Student: A glutamine on a helix of the target, a Lactobacillaceae DnaA/Hda family protein, meets this nanobody through both side chain and backbone. What surrounds it?

Target: MMNNDHLKMILVRGENYEFRERLINQAFDTGVTIVEVEQFMEDYEASQRGGQVGAQKFKDRYDDYDVLVIENLEQLAGNRAKLQEKLFDRVYARSHAGKLTVLSGNAAFIIAGESEEYLQMLSLGKNIFVG

Starting nanobody: QVQLAESGGGLVQPGGSLRLSCSASGGDSDPILQGWYRQAPGKQRELVASILDVDEDITNYADSVKGRFTISRDNVEKRVYLEMNNLKPEDTAVYYCNALTSSGEYWGQGTQVTVSS

Folding the sequences together gives this model.
């Protein structure tokens, strides 16, 4: 049985937002879309009010970006297990389609108090620590 | 403390080639994002090319150099190269090596590249 130990995902960790943003903006080609995790959460919540059509629009939007960057990931921390699950639903779908997802945030807050499942999913991609 | 050292600059005619090299020494020996920037007189410093050290290196190029310049790295020796082909007068600038590491950002002293007949 093959273990899916690797996702097309990069986790950029560091306390300095400007260094994370600089790395991301300098490293990647055109087609980079940066979405704050709070906006992701708002989009998901809005999709729930839109029924099947809203849910499909949410998936289509987030799966269509060439390189998707989710910033300030620490704001998804704590008892937000459903939203964490929905984020990784998109990461898996994108990875299967060959599309890179970059998750970026403060290193300490990304892992503090999180479920083992969430932390294990974060470990499936390359972790990068910056300034 | 990381120290970056560039070499390979000089004077070349239009259509010519140069290869810049950047070596890193000291402190944090594991740069994450390395790149080349250039600054022409009276202009702001601009990114020329970058290489991100992940499982499959990810490269990025300024539009003005795509197809002519190639960034590469020697993962064992921690060296970064910029192969510059089909050089044009507008490529004239001081070229700087740059590294983003877990400890911060570092810059070389710069090497002059002049493309003139």
């Amino acid at each position: 049985m093959m273990n899916n130990d690797h996702l097309k995902m990069i986790l950029v960790r560091g306390e300095n937002y400007e260094f994370r943003e600089r790395l991301i903006n300098q490293a990647f080609d055109t087609g980079v879309t940066i979405v704050e995790v709070e906006q992701f959460m708002e989009d998901y919540e809005a999709s729930q009010r839109g029924g099947q059509v809203g849910a499909q629009k949410f998936k289509d939007r987030y799966d269509d970006y060439d390189v998707l960057v989710i910033e300030n990931l620490e704001q998804l921390a704590g008892n937000r297990a459903k939203l964490q699950e929905k984020l990784f639903d998109r990461v898996y779908a994108r990875s299967h389609a060959g599309k890179l997802t970059v998750l970026s945030g403060n290193a300490a807050f990304i892992i503090a108090g999180e479920s083992e499942e969430y932390l294990q999913m974060l470990s499936l991609g390359k972790n990068i620590f910056v300034g | 403390q990381v120290q970056l050292a560039e070499s390979g600059g000089g004077l070349v005619q239009p259509g010519g080639s140069l290869r810049l090299s950047c070596s890193a020494s000291g402190g944090d020996s594991d740069p994450i994002l390395q790149g080349w920037y250039r600054q022409a007189p009276g202009k702001q410093r601009e990114l020329v090319a970058s290489i991100l050290d992940v499982d499959e290196d990810i490269t990025n190029y300024a539009d003005s150099v795509k197809g002519r310049f190639t960034i590469s790295r020697d993962n064992v020796e921690k060296r970064v190269y910029l192969e510059m082909n089909n050089l044009k007068p507008e490529d004239t600038a001081v070229y700087y090596c740059n590294a983003l590491t877990s400890s911060g950002e570092y810059w070389g002293q710069g090497t002059q590249v002049t493309v003139s007949s």

Tutor: That is Gln26, which hydrogen bonds with the binder's Tyr37, Ser50 and Asn60. Around it, the target offers charged Arg22, nonpolar Leu23, Ala27 and Phe28, and a strand carrying Ile128. All structures and effects here come from computation, not measurement.

Student: The binder's Thr101, in CDR3, grazes target Val130 and Gly131. What is the verdict on Thr101Ser: tighter, looser or the same?

Tutor: About the same, by prediction. Serine grazes only Gly131, and the missing methyl group seems to matter little. The starting design remains our baseline.

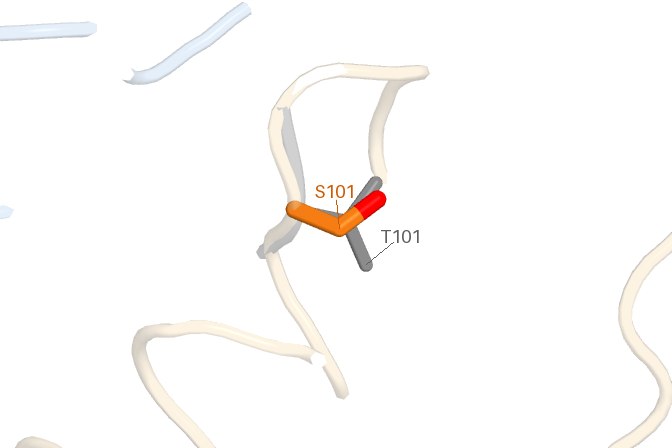
Thr101Ser, with the old side chain gray and the new orange; target residues, blue elsewhere, are too distant to appear. Dashes in these pictures mark polar contacts in a single prediction; a bond that most other predictions lack is treated as absent in the text.

Student: Binder Ser102 brushes target Phe129, Val130 and Gly131, while Ser103 has no stable contact. Is Ser102Asn/Ser103Thr a worse binder than the baseline?

Tutor: No, it is predicted to bind about the same. Asn102 keeps those light contacts and Thr103 finds no partner, so the baseline stands.

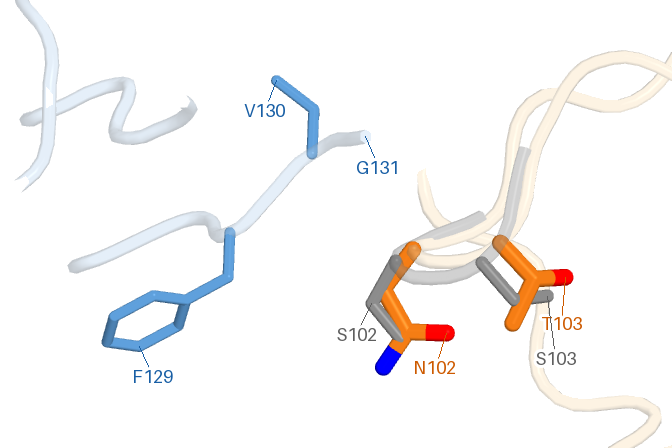
Ser102Asn/Ser103Thr with target Phe129, Val130 and Gly131.

Student: Ile58 in CDR2 rests against target Phe28, and Glu105 in CDR3 forms a salt bridge with target Arg22. If I introduce Ile58Val/Glu105Gln, does binding go down?

Tutor: Yes, predicted binding drops. Val58 still meets Phe28, but neutral Gln105 only skims Arg22 and Gln26. Losing the charge pair is a plausible cause, though the shorter valine may contribute.

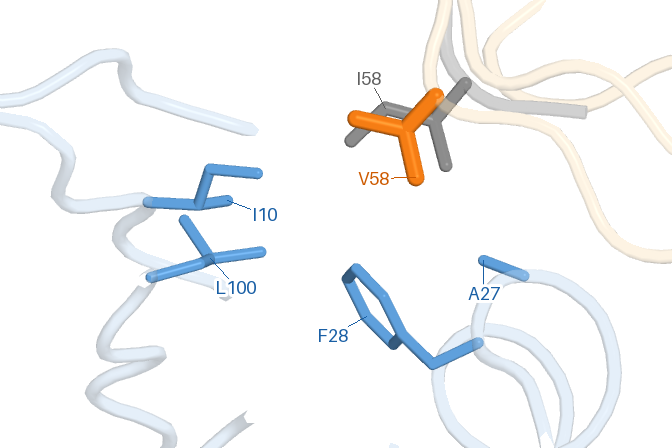
Ile58Val with the target's Ile10, Ala27, Phe28 and Leu100.

Student: The binder's Leu100, in CDR3, leans on target Leu23, and its Ser102 lightly touches the target's end. Does Leu100Met/Ser102Glu bind better?

Tutor: Yes, computed binding goes up, and this mutant becomes the baseline. Met100 reaches target Phe19, Arg22, Leu23 and Gln26. Glu102 lies against Phe129 and forms a backbone-to-backbone hydrogen bond with Gly131. The longer side chains may fit better, but their contributions cannot be separated.

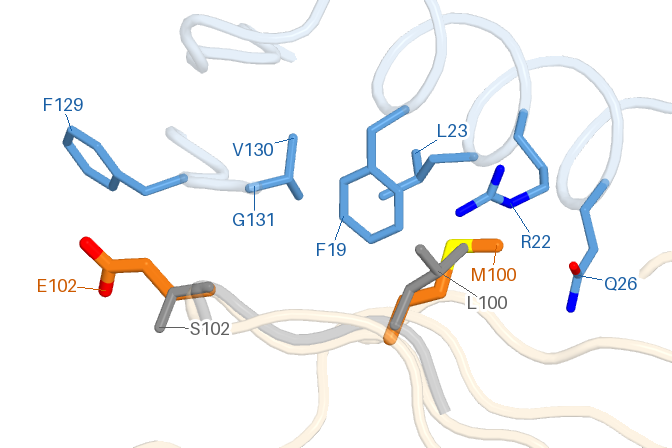
Leu100Met/Ser102Glu with target residues including Phe19, Arg22, Leu23, Gln26, Phe129 and Gly131.

Student: Asp55 in CDR2 just reaches target His6. Would Asp55Glu lose grip on the target?

Tutor: No, its modelled grip stays about the same. Glu55 has no lasting contact, suggesting that the touch on His6 is dispensable. Asp55 stays.

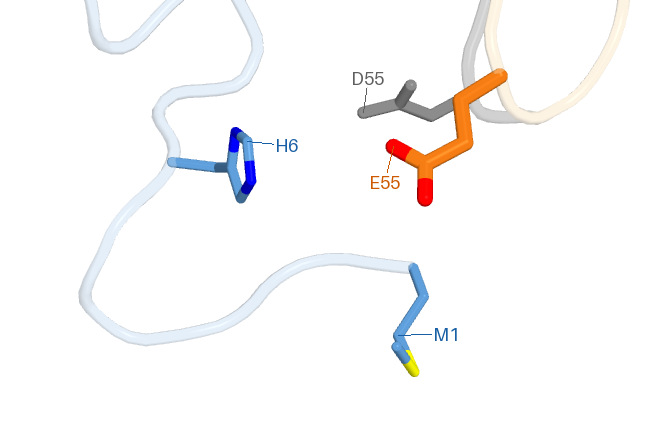
Asp55Glu with target Met1 and His6.

Student: Gly35 in CDR1 has no regular partner on the target. In your view, does Gly35Asp make the binder stick better?

Tutor: No, it makes predicted binding far worse. The mutant cannot be placed reliably on the target, so no contacts explain it. Perhaps a charged side chain cannot fit where glycine has only a hydrogen.

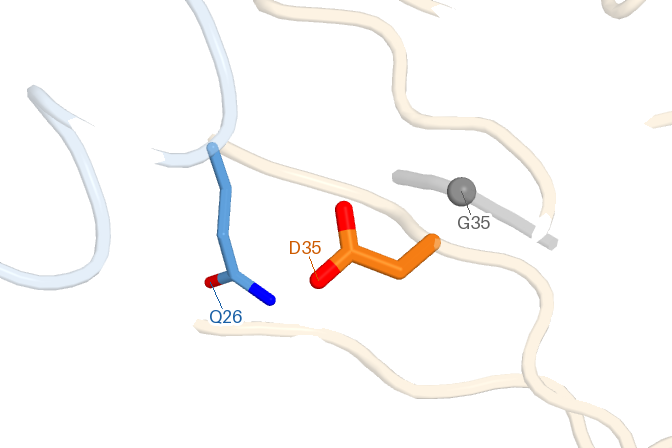
Gly35Asp with target Gln26.

Student: Leu33 in CDR1 nestles against target Leu23, Gln26 and Ala27. Is Leu33Tyr tighter, looser or the same?

Tutor: Looser, in the prediction. Tyr33 keeps Gln26 and Ala27 but loses Leu23. Its large, flat ring probably suits that nonpolar spot less well than branched leucine.

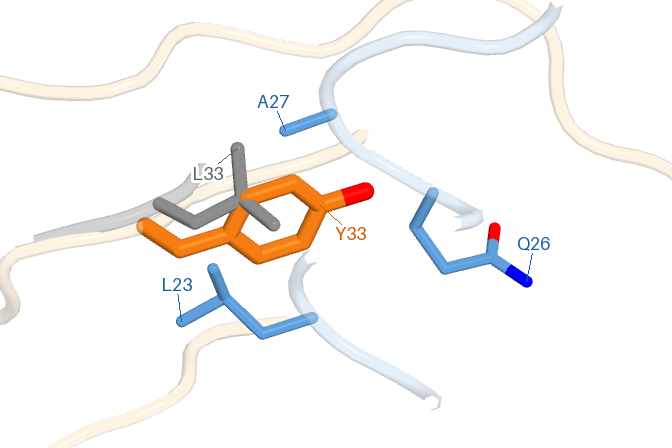
Leu33Tyr with target Leu23, Gln26 and Ala27.

Student: Binder Met100 spans target Phe19, Arg22, Leu23 and Gln26. Is the binder worse after Met100Phe?

Tutor: No, it is predicted to bind better, and Phe100 joins Glu102 in the baseline. The ring presses only on Arg22 and Leu23, while binder Ser50 now settles against Gln26. Contacts alone do not explain the gain; a rigid ring may fit more snugly than flexible methionine.

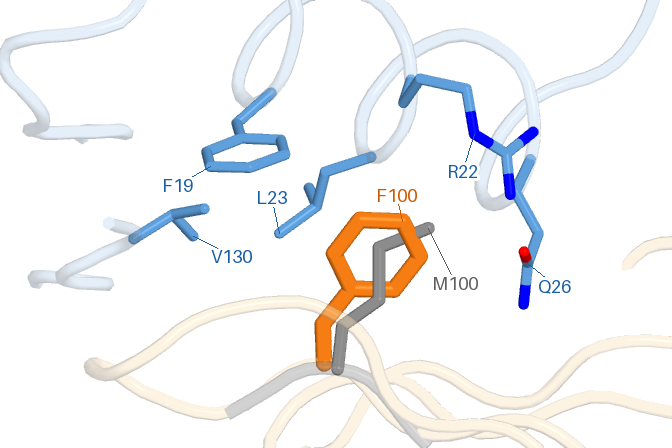
Met100Phe with target Phe19, Arg22, Leu23, Gln26 and Val130.

Student: Asn98 in CDR3 hydrogen bonds to target Gln26. So if I introduce Asn98Leu, does binding go down?

Tutor: Yes, computed binding drops steeply. Leu98 hardly reaches Gln26, and binder Leu47 and Ser50 stop packing against it, although Phe100 gains target Phe19. Leucine is close to asparagine in size, but its side chain cannot hydrogen bond, so that polar link probably matters.

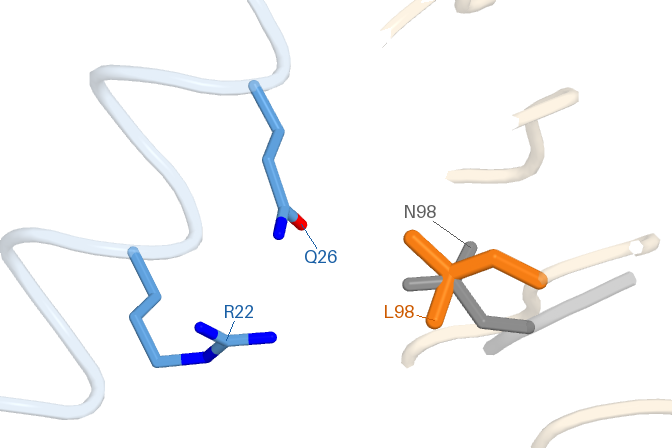
Asn98Leu with target Arg22 and Gln26.

Student: In this baseline, binder Gly35 grazes target Gln26, the partner of Asn98. Does Gly35Asp/Asn98Tyr bind better?

Tutor: No, it is expected to bind far worse, with no trustworthy bound arrangement. Gly35Asp alone does similar damage, so the tyrosine's effect is unclear.

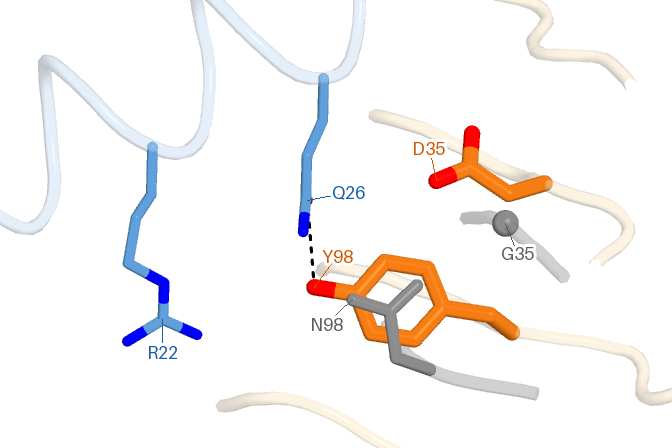
Gly35Asp/Asn98Tyr with target Arg22 and Gln26.

Student: Binder Leu33 covers target Leu23, Gln26 and Ala27, and Asn98 bonds to that glutamine. Would Leu33Glu/Asn98Phe lose grip?

Tutor: Yes, its modelled grip loosens. Glu33 keeps Leu23 and hydrogen bonds to Gln26 and the Ala27 backbone. Phe98 lies against Gln26 without a hydrogen bond, and binder Ser50 loses its packing there. Glutamate's new bonds may partly offset the loss of asparagine, but this pair cannot establish that.

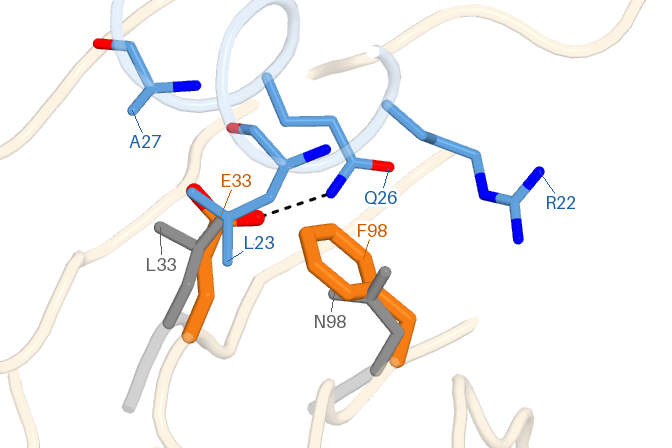
Leu33Glu/Asn98Phe with target Arg22, Leu23, Gln26 and Ala27.

Student: With binder Leu33 on that same helix and Asp55 brushing target His6, do you expect Leu33Pro/Asp55Leu to stick better?

Tutor: No, predicted binding stays roughly where it is, and the baseline is unchanged. Pro33 contacts target Leu23 and Ile128, while Leu55 has no firm partner. Binder Gln34 and Thr101 gain backbone hydrogen bonds to Gln26 and Gly131 respectively, and Glu105 meets target Phe19, but binder Ile32 loses Ile128. Gains and losses may cancel.

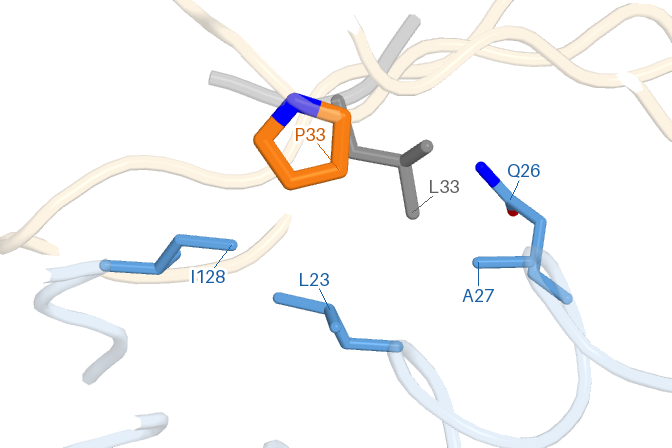
Leu33Pro with target Leu23, Gln26, Ala27 and Ile128.

Student: Binder Gly35 skims target Gln26, and Phe100 sits on target Arg22 and Leu23. What is your verdict on Gly35Phe/Phe100Glu?

Tutor: Far looser, by prediction, with no dependable complex to inspect. Crowding at 35 or a charge beside nonpolar Leu23 could each be responsible.

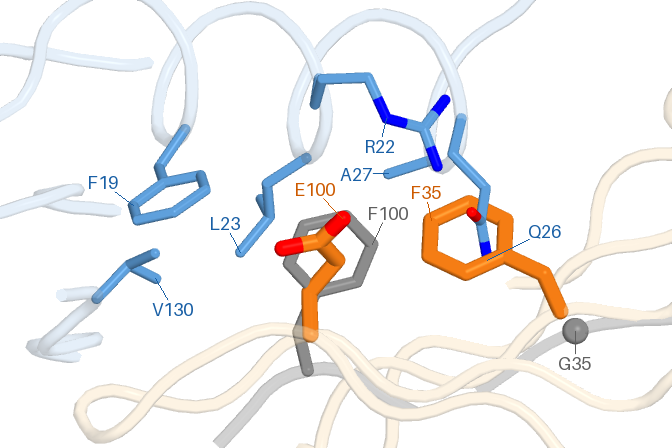
Gly35Phe/Phe100Glu laid onto the baseline's pose, with target residues including Arg22, Leu23 and Gln26.

Student: Ile32 in CDR1 contacts target Ile128, and Gly35 lies at the edge of target Gln26. Is Ile32Leu/Gly35Pro worse than the baseline?

Tutor: Yes, it is predicted to bind far worse. Leu32 keeps Ile128, but Pro35 makes no stable contact. Gln26 loses its hydrogen bond with binder Asn98 and its packing with Ser50, though Phe100 and Glu105 gain target Phe19. Proline may distort the backbone, but neither mutation is isolated.

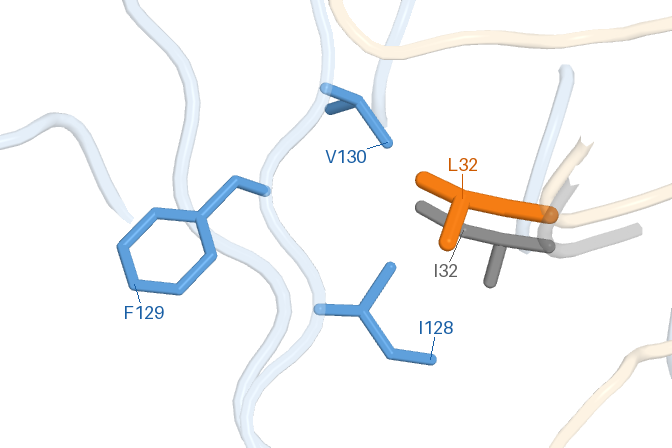
Ile32Leu with target Ile128, Phe129 and Val130.

Student: Binder Ile58 rests on target Phe28. If I introduce Ile58Thr, does binding fall?

Tutor: Yes, computed binding drops. Thr58 only grazes Phe28, and binder Leu52 loses target Ile128. A smaller, more polar side chain probably covers the aromatic ring poorly.

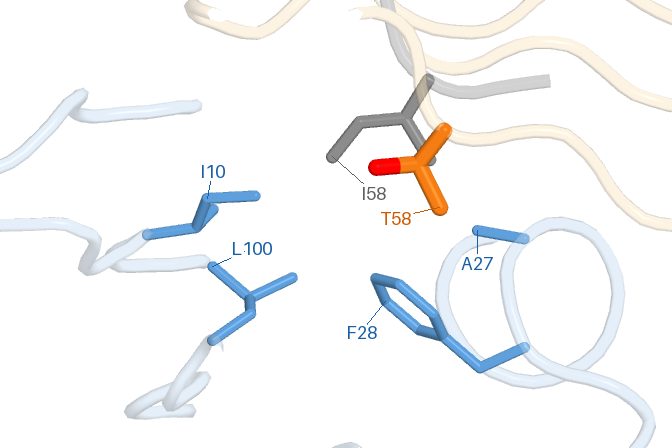
Ile58Thr with the target's Ile10, Ala27, Phe28 and Leu100.

Student: Binder Asn98 bonds to target Gln26, while Phe100 presses on target Arg22 and Leu23. Does Asn98Ser/Phe100Ile bind better?

Tutor: No, it is expected to bind worse. Ser98 has no steady partner, perhaps being too short, and binder Ser50 no longer packs against Gln26. Ile100 meets Phe19 and Leu23 but leaves Arg22. Either mutation could contribute.

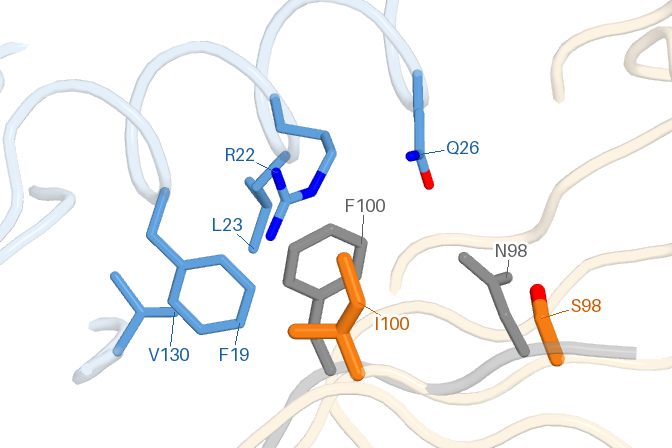
Asn98Ser/Phe100Ile with target Phe19, Arg22, Leu23, Gln26 and Val130.

Student: Which design comes out best overall?

Tutor: The one carrying Leu100Phe/Ser102Glu relative to the start. It is predicted to bind far better than the starting nanobody, with moderate confidence in the modelled interface.

Final nanobody: QVQLAESGGGLVQPGGSLRLSCSASGGDSDPILQGWYRQAPGKQRELVASILDVDEDITNYADSVKGRFTISRDNVEKRVYLEMNNLKPEDTAVYYCNAFTESGEYWGQGTQVTVSS

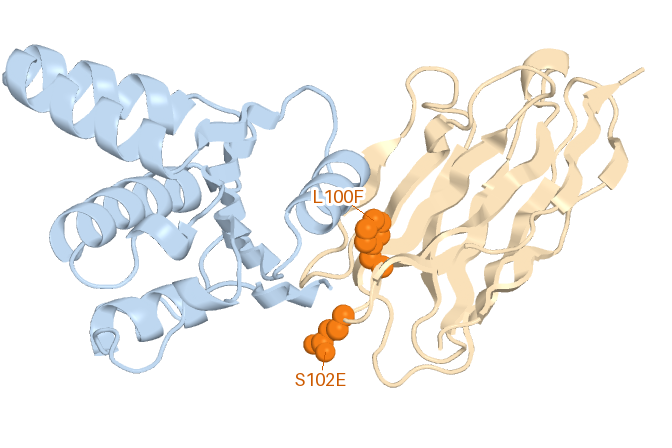
The final complex, target pale blue and binder pale orange, with binder Phe100 and Glu102 as orange spheres.

Student: What does this target want from a binder?

Tutor: The predictions favor polar partners around target Gln26: Asn98, alongside the binder's unvaried Tyr37, Ser50 and Asn60. They favor nonpolar cover nearby, with Phe100 on target Arg22 and Leu23, leucine or possibly proline at 33 on Leu23, and Ile58 on target Phe28. Glu102 at the target's end and Glu105 opposite Arg22 belong to the favored design, though neither is examined alone.

Modest changes at binder positions 55, 101 and 103 seem to matter little. The predictions argue against tyrosine at 33, threonine at 58 and giving up the hydrogen bond at 98. Above all, they favor keeping Gly35, since every mutant that replaces it fares far worse.